# A nanobody against the toxin RelE

The target, addiction module toxin RelE from the Parcubacteria group: MRVLYSSRFLQSFGKLPVKIQDEFRRREDIFRRNPFDPILKTHKLKDRSDWAFLVTYEIRVIFIFRKDLFRFLDIGDHSIYRNK

The starting nanobody: QVQLVESGGGLVQAGGSLRLSCAASGITSSIDLMGWYRQAPGKERELVAGIIIGDGTTYYADSVKGRFTISRDNAKNTVYLQMNSLKPEDTAVYYCAAIVTLRGERTYWGQGTQVTVSS

In silico complex, binder last:
């Protein structure tokens, strides 16, 4: 599995509280083993081409993928759905 | 592994300026972000400024926007924080951070440098 991070993702990630950054690392480890692990709540977004998984109750990652190449597009609260 | 060495902290009067430096060494090719965080007594460590290594995009906390500037030496793994129009509320320990998002990696922190702004 290869993961690429967009510039928008990296900017949003850097602005998150440090403890949420740390939780993302734990969730990404799970994601790399199985993107569809039930704890992640991974789902395709309605009427969109991108997917989401949860980092915390309030923080998610939106992403796209083909085969084993994943692109993380943004991270944050529900407002990131409006910034696409 | 990444080692970070900060310098440039100190005591300055309100309205003054300081420039912080952070030199990264070791295995630095996987660093995605470099930046500065600060921690005042009794508060959580918070973002000050960051720079995306791959494209040079900078970002700032709202509290420092227009007063602080982050920059990077293109030839070296060194970032700078130019702090102008300093206020007493900027008093904190400033930490350089190197953020690696590669699998199994972590954020690397400097030891911190004290910035004290007197009125």
């Amino acid at each position: 599995m290869r993961v690429l991070y967009s510039s928008r993702f990296l900017q949003s990630f850097g602005k998150l509280p440090v403890k949420i950054q740390d939780e993302f690392r734990r969730r990404e480890d799970i994601f790399r083993r199985n993107p569809f692990d039930p704890i992640l709540k991974t789902h395709k977004l309605k009427d969109r081409s991108d997917w989401a998984f949860l980092v915390t109750y309030e923080i998610r990652v939106i992403f796209i993928f083909r085969k084993d190449l994943f692109r993380f597009l943004d991270i944050g609260d529900h407002s990131i759905y409006r910034n696409k | 592994q990444v080692q970070l060495v900060e310098s440039g902290g100190g005591l300055v009067q309100a309205g003054g300026s300081l420039r912080l430096s952070c030199a990264a060494s070791g295995i630095t090719s996987s660093i995605d972000l470099m930046g500065w965080y600060r921690q005042a007594p009794g508060k959580e460590r918070e973002l000050v400024a960051g720079i995306i290594i791959g494209d040079g995009t900078t970002y700032y906390a709202d509290s420092v926007k227009g007063r602080f500037t982050i920059s990077r030496d293109n030839a070296k793994n060194t970032v700078y924080l130019q702090m102008n129009s300093l206020k007493p509320e900027d008093t904190a320990v400033y930490y350089c951070a190197a953020i690696v998002t590669l699998r199994g990696e972590r954020t690397y922190w400097g030891q911190g440098t004290q910035v004290t702004v007197s009125s």

The site spans the target's helical residues from S7 to R32 and its strand residues V3 and Y5. It mixes hydrophobic side chains (L10, F13, V18, F24) with polar and charged ones (S7, Q21, R25, E28). Numbering is sequential along each chain.

All structures and binding effects here are computed, not measured. Each round makes replacements in the parent, the best nanobody so far.

## L33→M, I52→L, R103→L

Q: Do these replacements favour or disfavour binding?

A: They are predicted to disfavour it strongly. In the parent, L33 and I52 rest on the target's L10, I52 also meets S7 and Q11, and R103 lies against the like-charged R32. The variant has no reliable pose, so the cause is unclear.

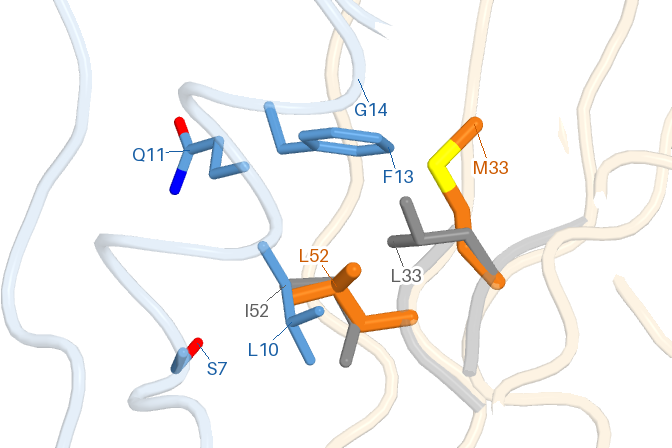
I52→L and L33→M laid onto the parent's pose near L10 and Q11, with old side chains gray, new ones orange and target residues blue. Throughout, dashed lines are the polar contacts of just the one model drawn; only those that persist from model to model count as bonds in the text.

## G104→K

Q: How would G104→K change engagement with the target?

A: Predicted engagement is about the same. Glycine only grazes the target's D29, whereas lysine forms a salt bridge with it. The new contact brings no clear advantage, and the parent stays.

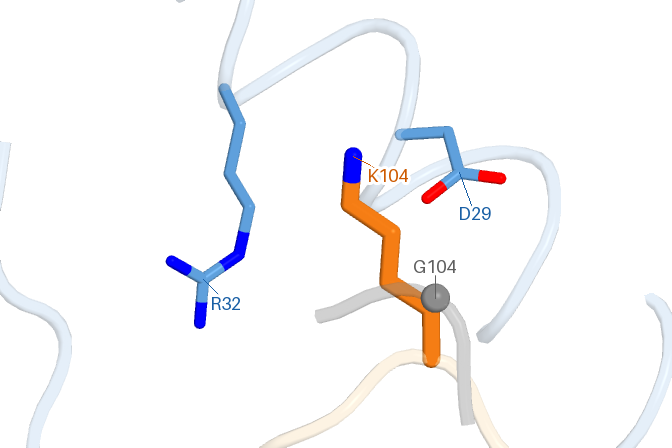
G104→K beside the target's D29 and R32.

## L33→I, T57→P, Y59→H

Q: Does this variant show enhanced affinity over the parent?

A: No, predicted affinity is greatly diminished. The parent's L33 meets the target's L10, T57 skims S7 and Q11, and Y59 covers Q11, G14 and K15. Proline may strain the backbone, but no dependable pose emerges to check this.

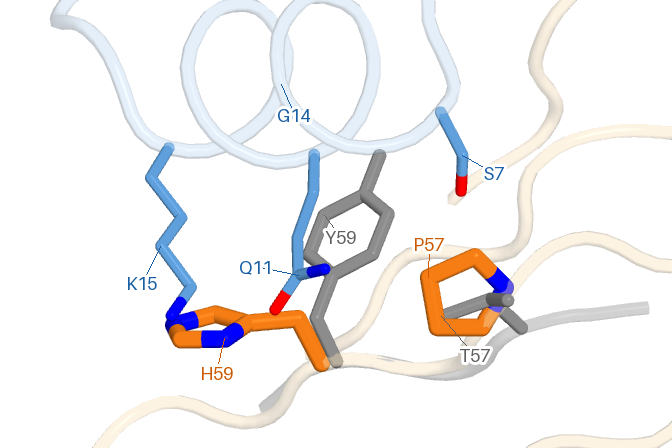
Y59→H and T57→P laid onto the parent's pose near the target's Q11 and K15.

## L33→F, R103→F, R106→G

Q: What is the net effect of these replacements?

A: A large predicted loss in binding. They alter side chains lying against the target's L10 and R32 and, faintly, R25. The variant's placement is uncertain, leaving the loss unexplained.

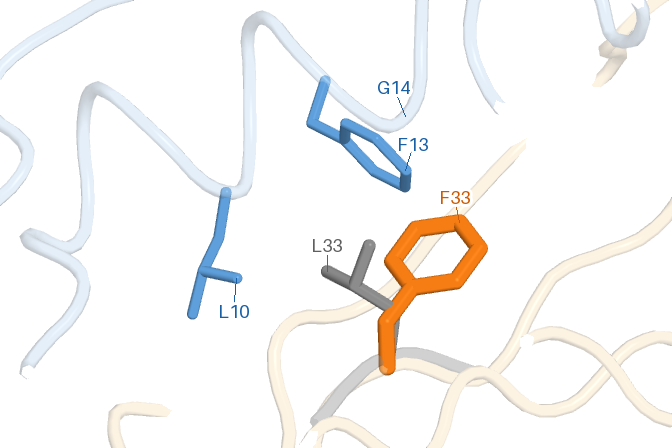
L33→F laid onto the parent's pose near the target's L10 and F13.

## I99→L, V100→I, R103→Q

Q: Do these replacements undermine what the parent does well?

A: Yes, predicted binding falls. The parent's I99 sits on the target's F13, and V100's backbone hydrogen-bonds to R25. Glutamine removes the like charge near R32, yet the variant finds no convincing pose.

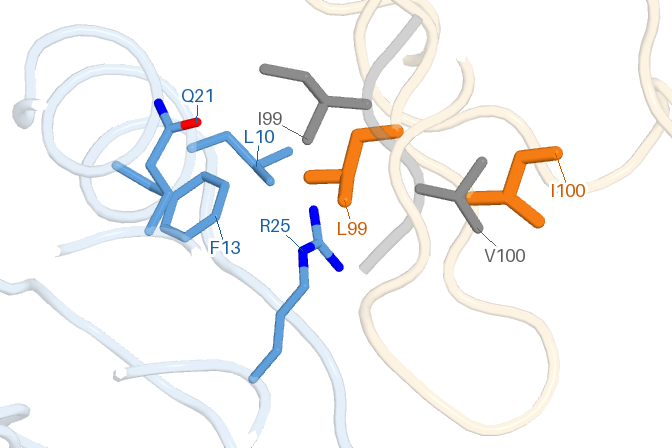
I99→L and V100→I near the target's F13 and R25.

## D32→E, R103→F, G104→Q

Q: Do these replacements damage the interface?

A: Yes, predicted binding suffers. E32 still meets the target's L10, but F103 loses steady contact and Q104 only brushes D29 and R32. The backbones of V100 and T101 lose hydrogen bonds to the target's R25 and Y5, suggesting that CDR3 sits less well.

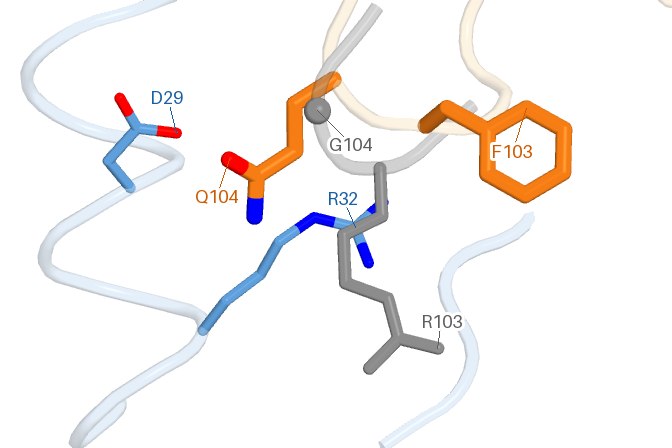
R103→F and G104→Q near the target's D29 and R32, with the parent laid onto the new pose.

## I99→T

Q: Does I99→T favour or disfavour binding?

A: It is predicted to disfavour it. Isoleucine lies against the target's F13, and the smaller, polar threonine probably suits that ring less well, although the variant's pose is unresolved.

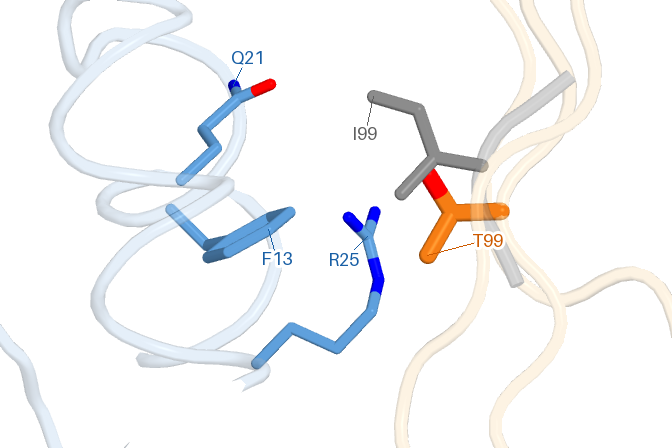
I99→T beside the target's F13.

## I99→F, E105→L

Q: How would this pair change engagement?

A: It greatly strengthens predicted engagement, and the variant becomes the parent. F99 keeps the contact with the target's F13. E105 offered a backbone hydrogen bond to R25, whereas L105 nestles against F13 and F24 and bonds to E28 through its backbone. Covering these rings plausibly outweighs the lost backbone bonds of V100 and T101, though neither replacement is tested alone.

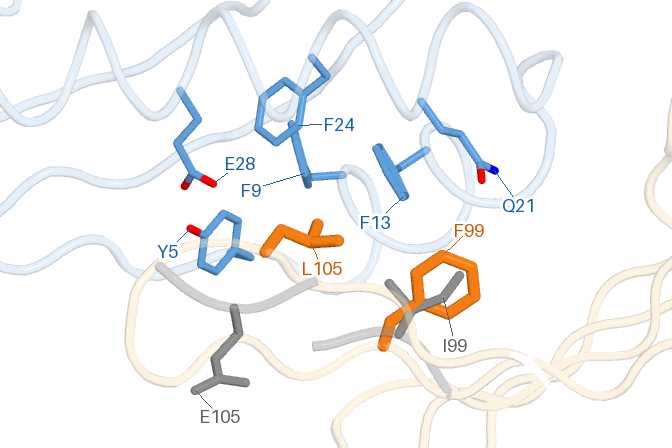
E105→L and I99→F near the target's F13, F24 and E28, with the previous parent laid onto the new pose.

## I52→V

Q: Does I52→V enhance affinity?

A: Yes, predicted affinity rises, and valine is carried forward. Isoleucine touches the target's S7, L10 and Q11, while valine keeps only L10. The shorter side chain may fit the helix more comfortably, but the contacts alone do not explain the gain.

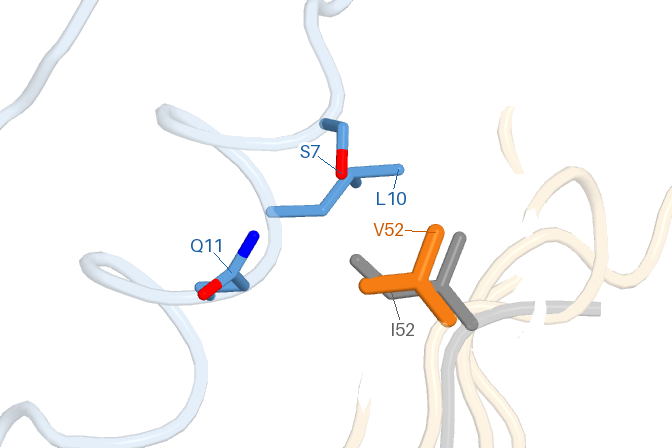
I52→V beside the target's S7, L10 and Q11.

## V52→I, F99→Y

Q: What is the net effect of this pair?

A: A predicted loss in binding. I52 regains the target's S7 and Q11, and Y99 keeps F13 while hydrogen-bonding to Q21, but T57 slips off Q11. Undoing the previous round may account for the decline, so tyrosine's own effect is unknown.

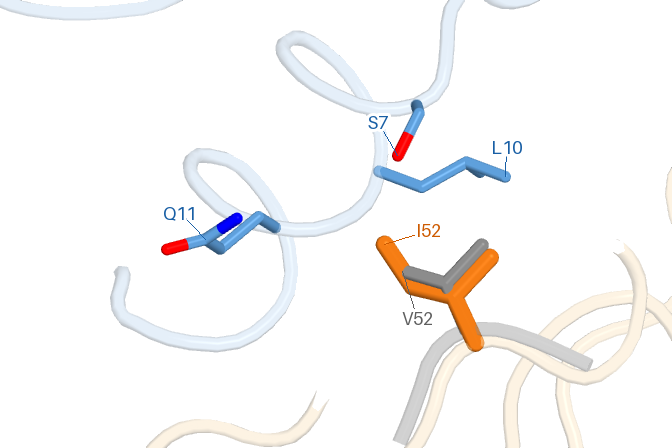
V52→I beside the target's S7, L10 and Q11.

## D55→N, F99→L

Q: Does this pair undermine the parent's strengths?

A: Yes, predicted binding drops sharply. N55 loses aspartate's hydrogen bond to the target's S7. L99 still meets F13 but lacks an aromatic ring, and V52 shifts from L10 to Q11. Either replacement could be responsible.

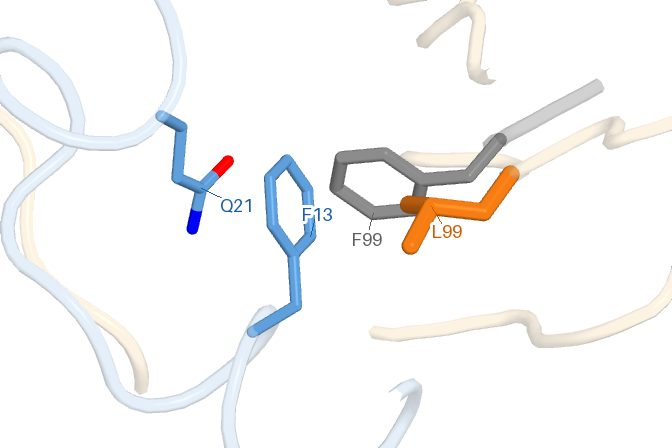
F99→L near the target's F13 and Q21.

## Y59→R, T101→R, L105→K

Q: Do these replacements damage the interface?

A: Yes, predicted binding suffers badly. Positive charges replace side chains lying against the target's K15, Y5, F13 and F24. Lysine seems a poor match for leucine's aromatic surroundings, but no trustworthy pose confirms this.

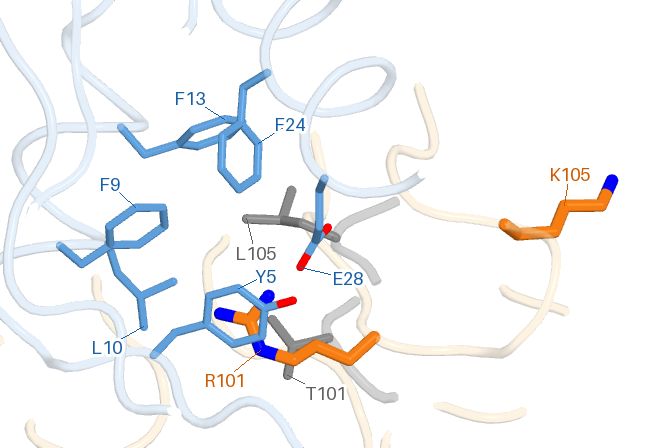
L105→K and T101→R laid onto the parent's pose near the target's Y5, F13 and F24.

## D32→L, L33→F, T101→N

Q: Do these replacements favour or disfavour binding?

A: They are predicted to favour it, and all are kept. D32 hardly reaches the target's L10, whereas hydrophobic L32 rests on both L10 and Y5. F33 largely withdraws from L10. N101 retains threonine's contact with Y5 and adds a hydrogen bond to V3's backbone, while L105's backbone bonds to Y5. A better grip on this strand may explain the joint gain.

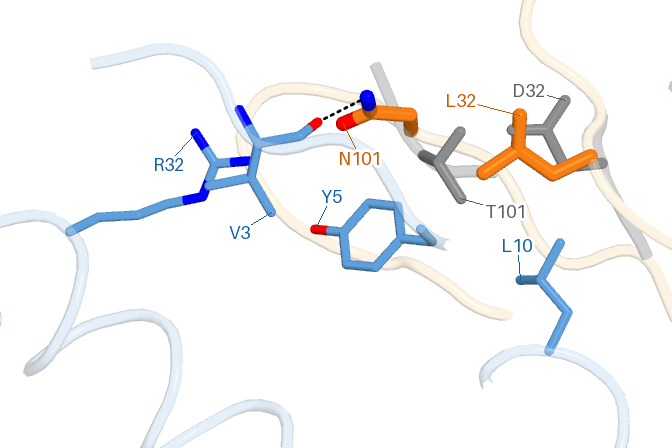
T101→N and D32→L near the target's V3, Y5 and L10.

## T57→I, Y59→L, N101→I

Q: How would these replacements change engagement?

A: Predicted engagement is essentially unchanged, so the parent stays. I57 and L59 both settle on the target's Q11, and L59 keeps K15. I101 holds Y5 but cannot make asparagine's bond to V3. Gains and losses may cancel.

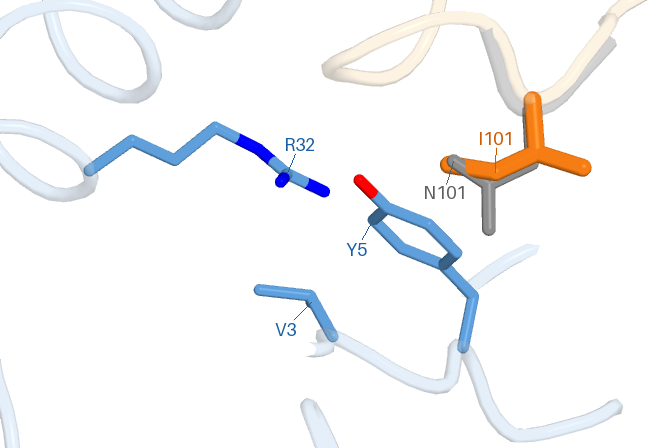
N101→I beside the target's V3 and Y5.

## F33→Y, G104→E

Q: Does this variant show enhanced affinity?

A: No, predicted affinity is comparable, and neither replacement is kept. Y33 meets the target's L10 more fully than phenylalanine does. Unlike glycine, E104 lies against R32, but it also approaches the like-charged D29, which may offset any benefit.

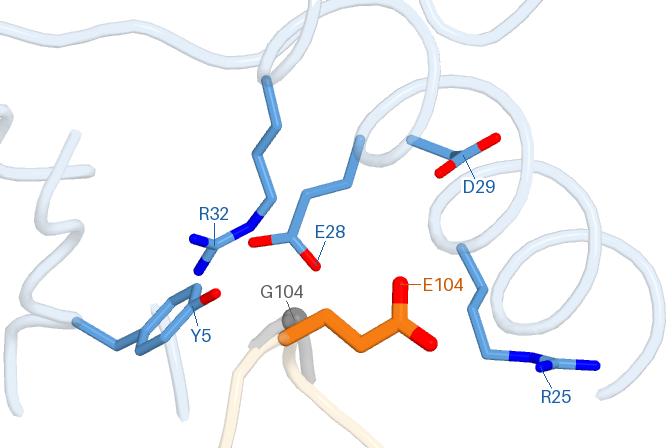
G104→E near the target's D29 and R32.

## L32→K, F33→V

Q: What is the net effect of this pair?

A: No clear change in predicted binding, and the parent stays. K32 keeps the target's L10 but loses Y5, while V33 improves on phenylalanine's faint contact with L10. These positions seem to tolerate some variety.

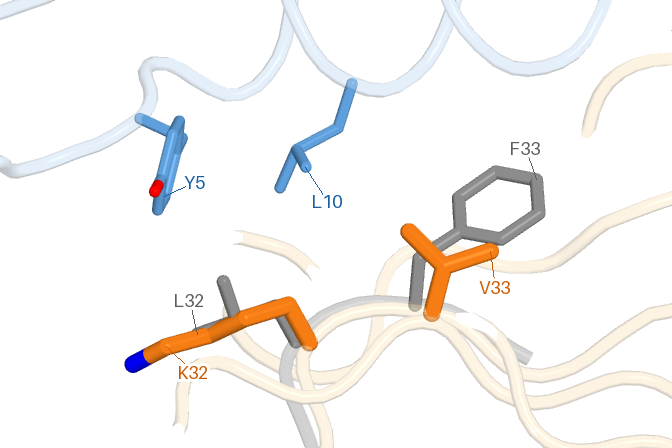
L32→K and F33→V near the target's Y5 and L10.

## The resulting design

The best design overall carries D32→L, L33→F, I52→V, I99→F, T101→N and E105→L. It has a confidently modelled interface and is predicted to bind far better than the start.

Its sequence: QVQLVESGGGLVQAGGSLRLSCAASGITSSILFMGWYRQAPGKERELVAGIVIGDGTTYYADSVKGRFTISRDNAKNTVYLQMNSLKPEDTAVYYCAAFVNLRGLRTYWGQGTQVTVSS

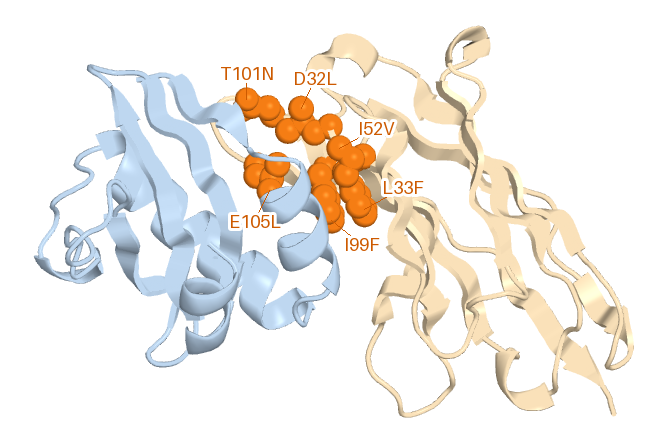
The final complex, with the target pale blue, the nanobody pale orange and its changed side chains as orange spheres.

## What this target wants

The predictions favour hydrophobic cover for the target's Y5, F13 and F24, supplied by the nanobody's aromatic F99 and aliphatic L105. Against the target's L10 they favour compact valine over isoleucine at position 52. The nanobody's L32 also reaches L10, though positions 32 and 33 appear more permissive.

Hydrogen bonds surround this core: from the nanobody's D55 to S7, Y37 to G14 and Q21, T107 to R25, and N101 to V3, the last apparently replaceable. Framework residues L47 and W109 supply hydrophobic contact with the target's K15 and V18.

The predictions argue against small polar threonine at the nanobody's position 99. From combined replacements only, they also suggest caution about putting a charge at 105 or giving up D55. Extra contacts are no guarantee, as the salt bridge from position 104 brings no clear predicted gain.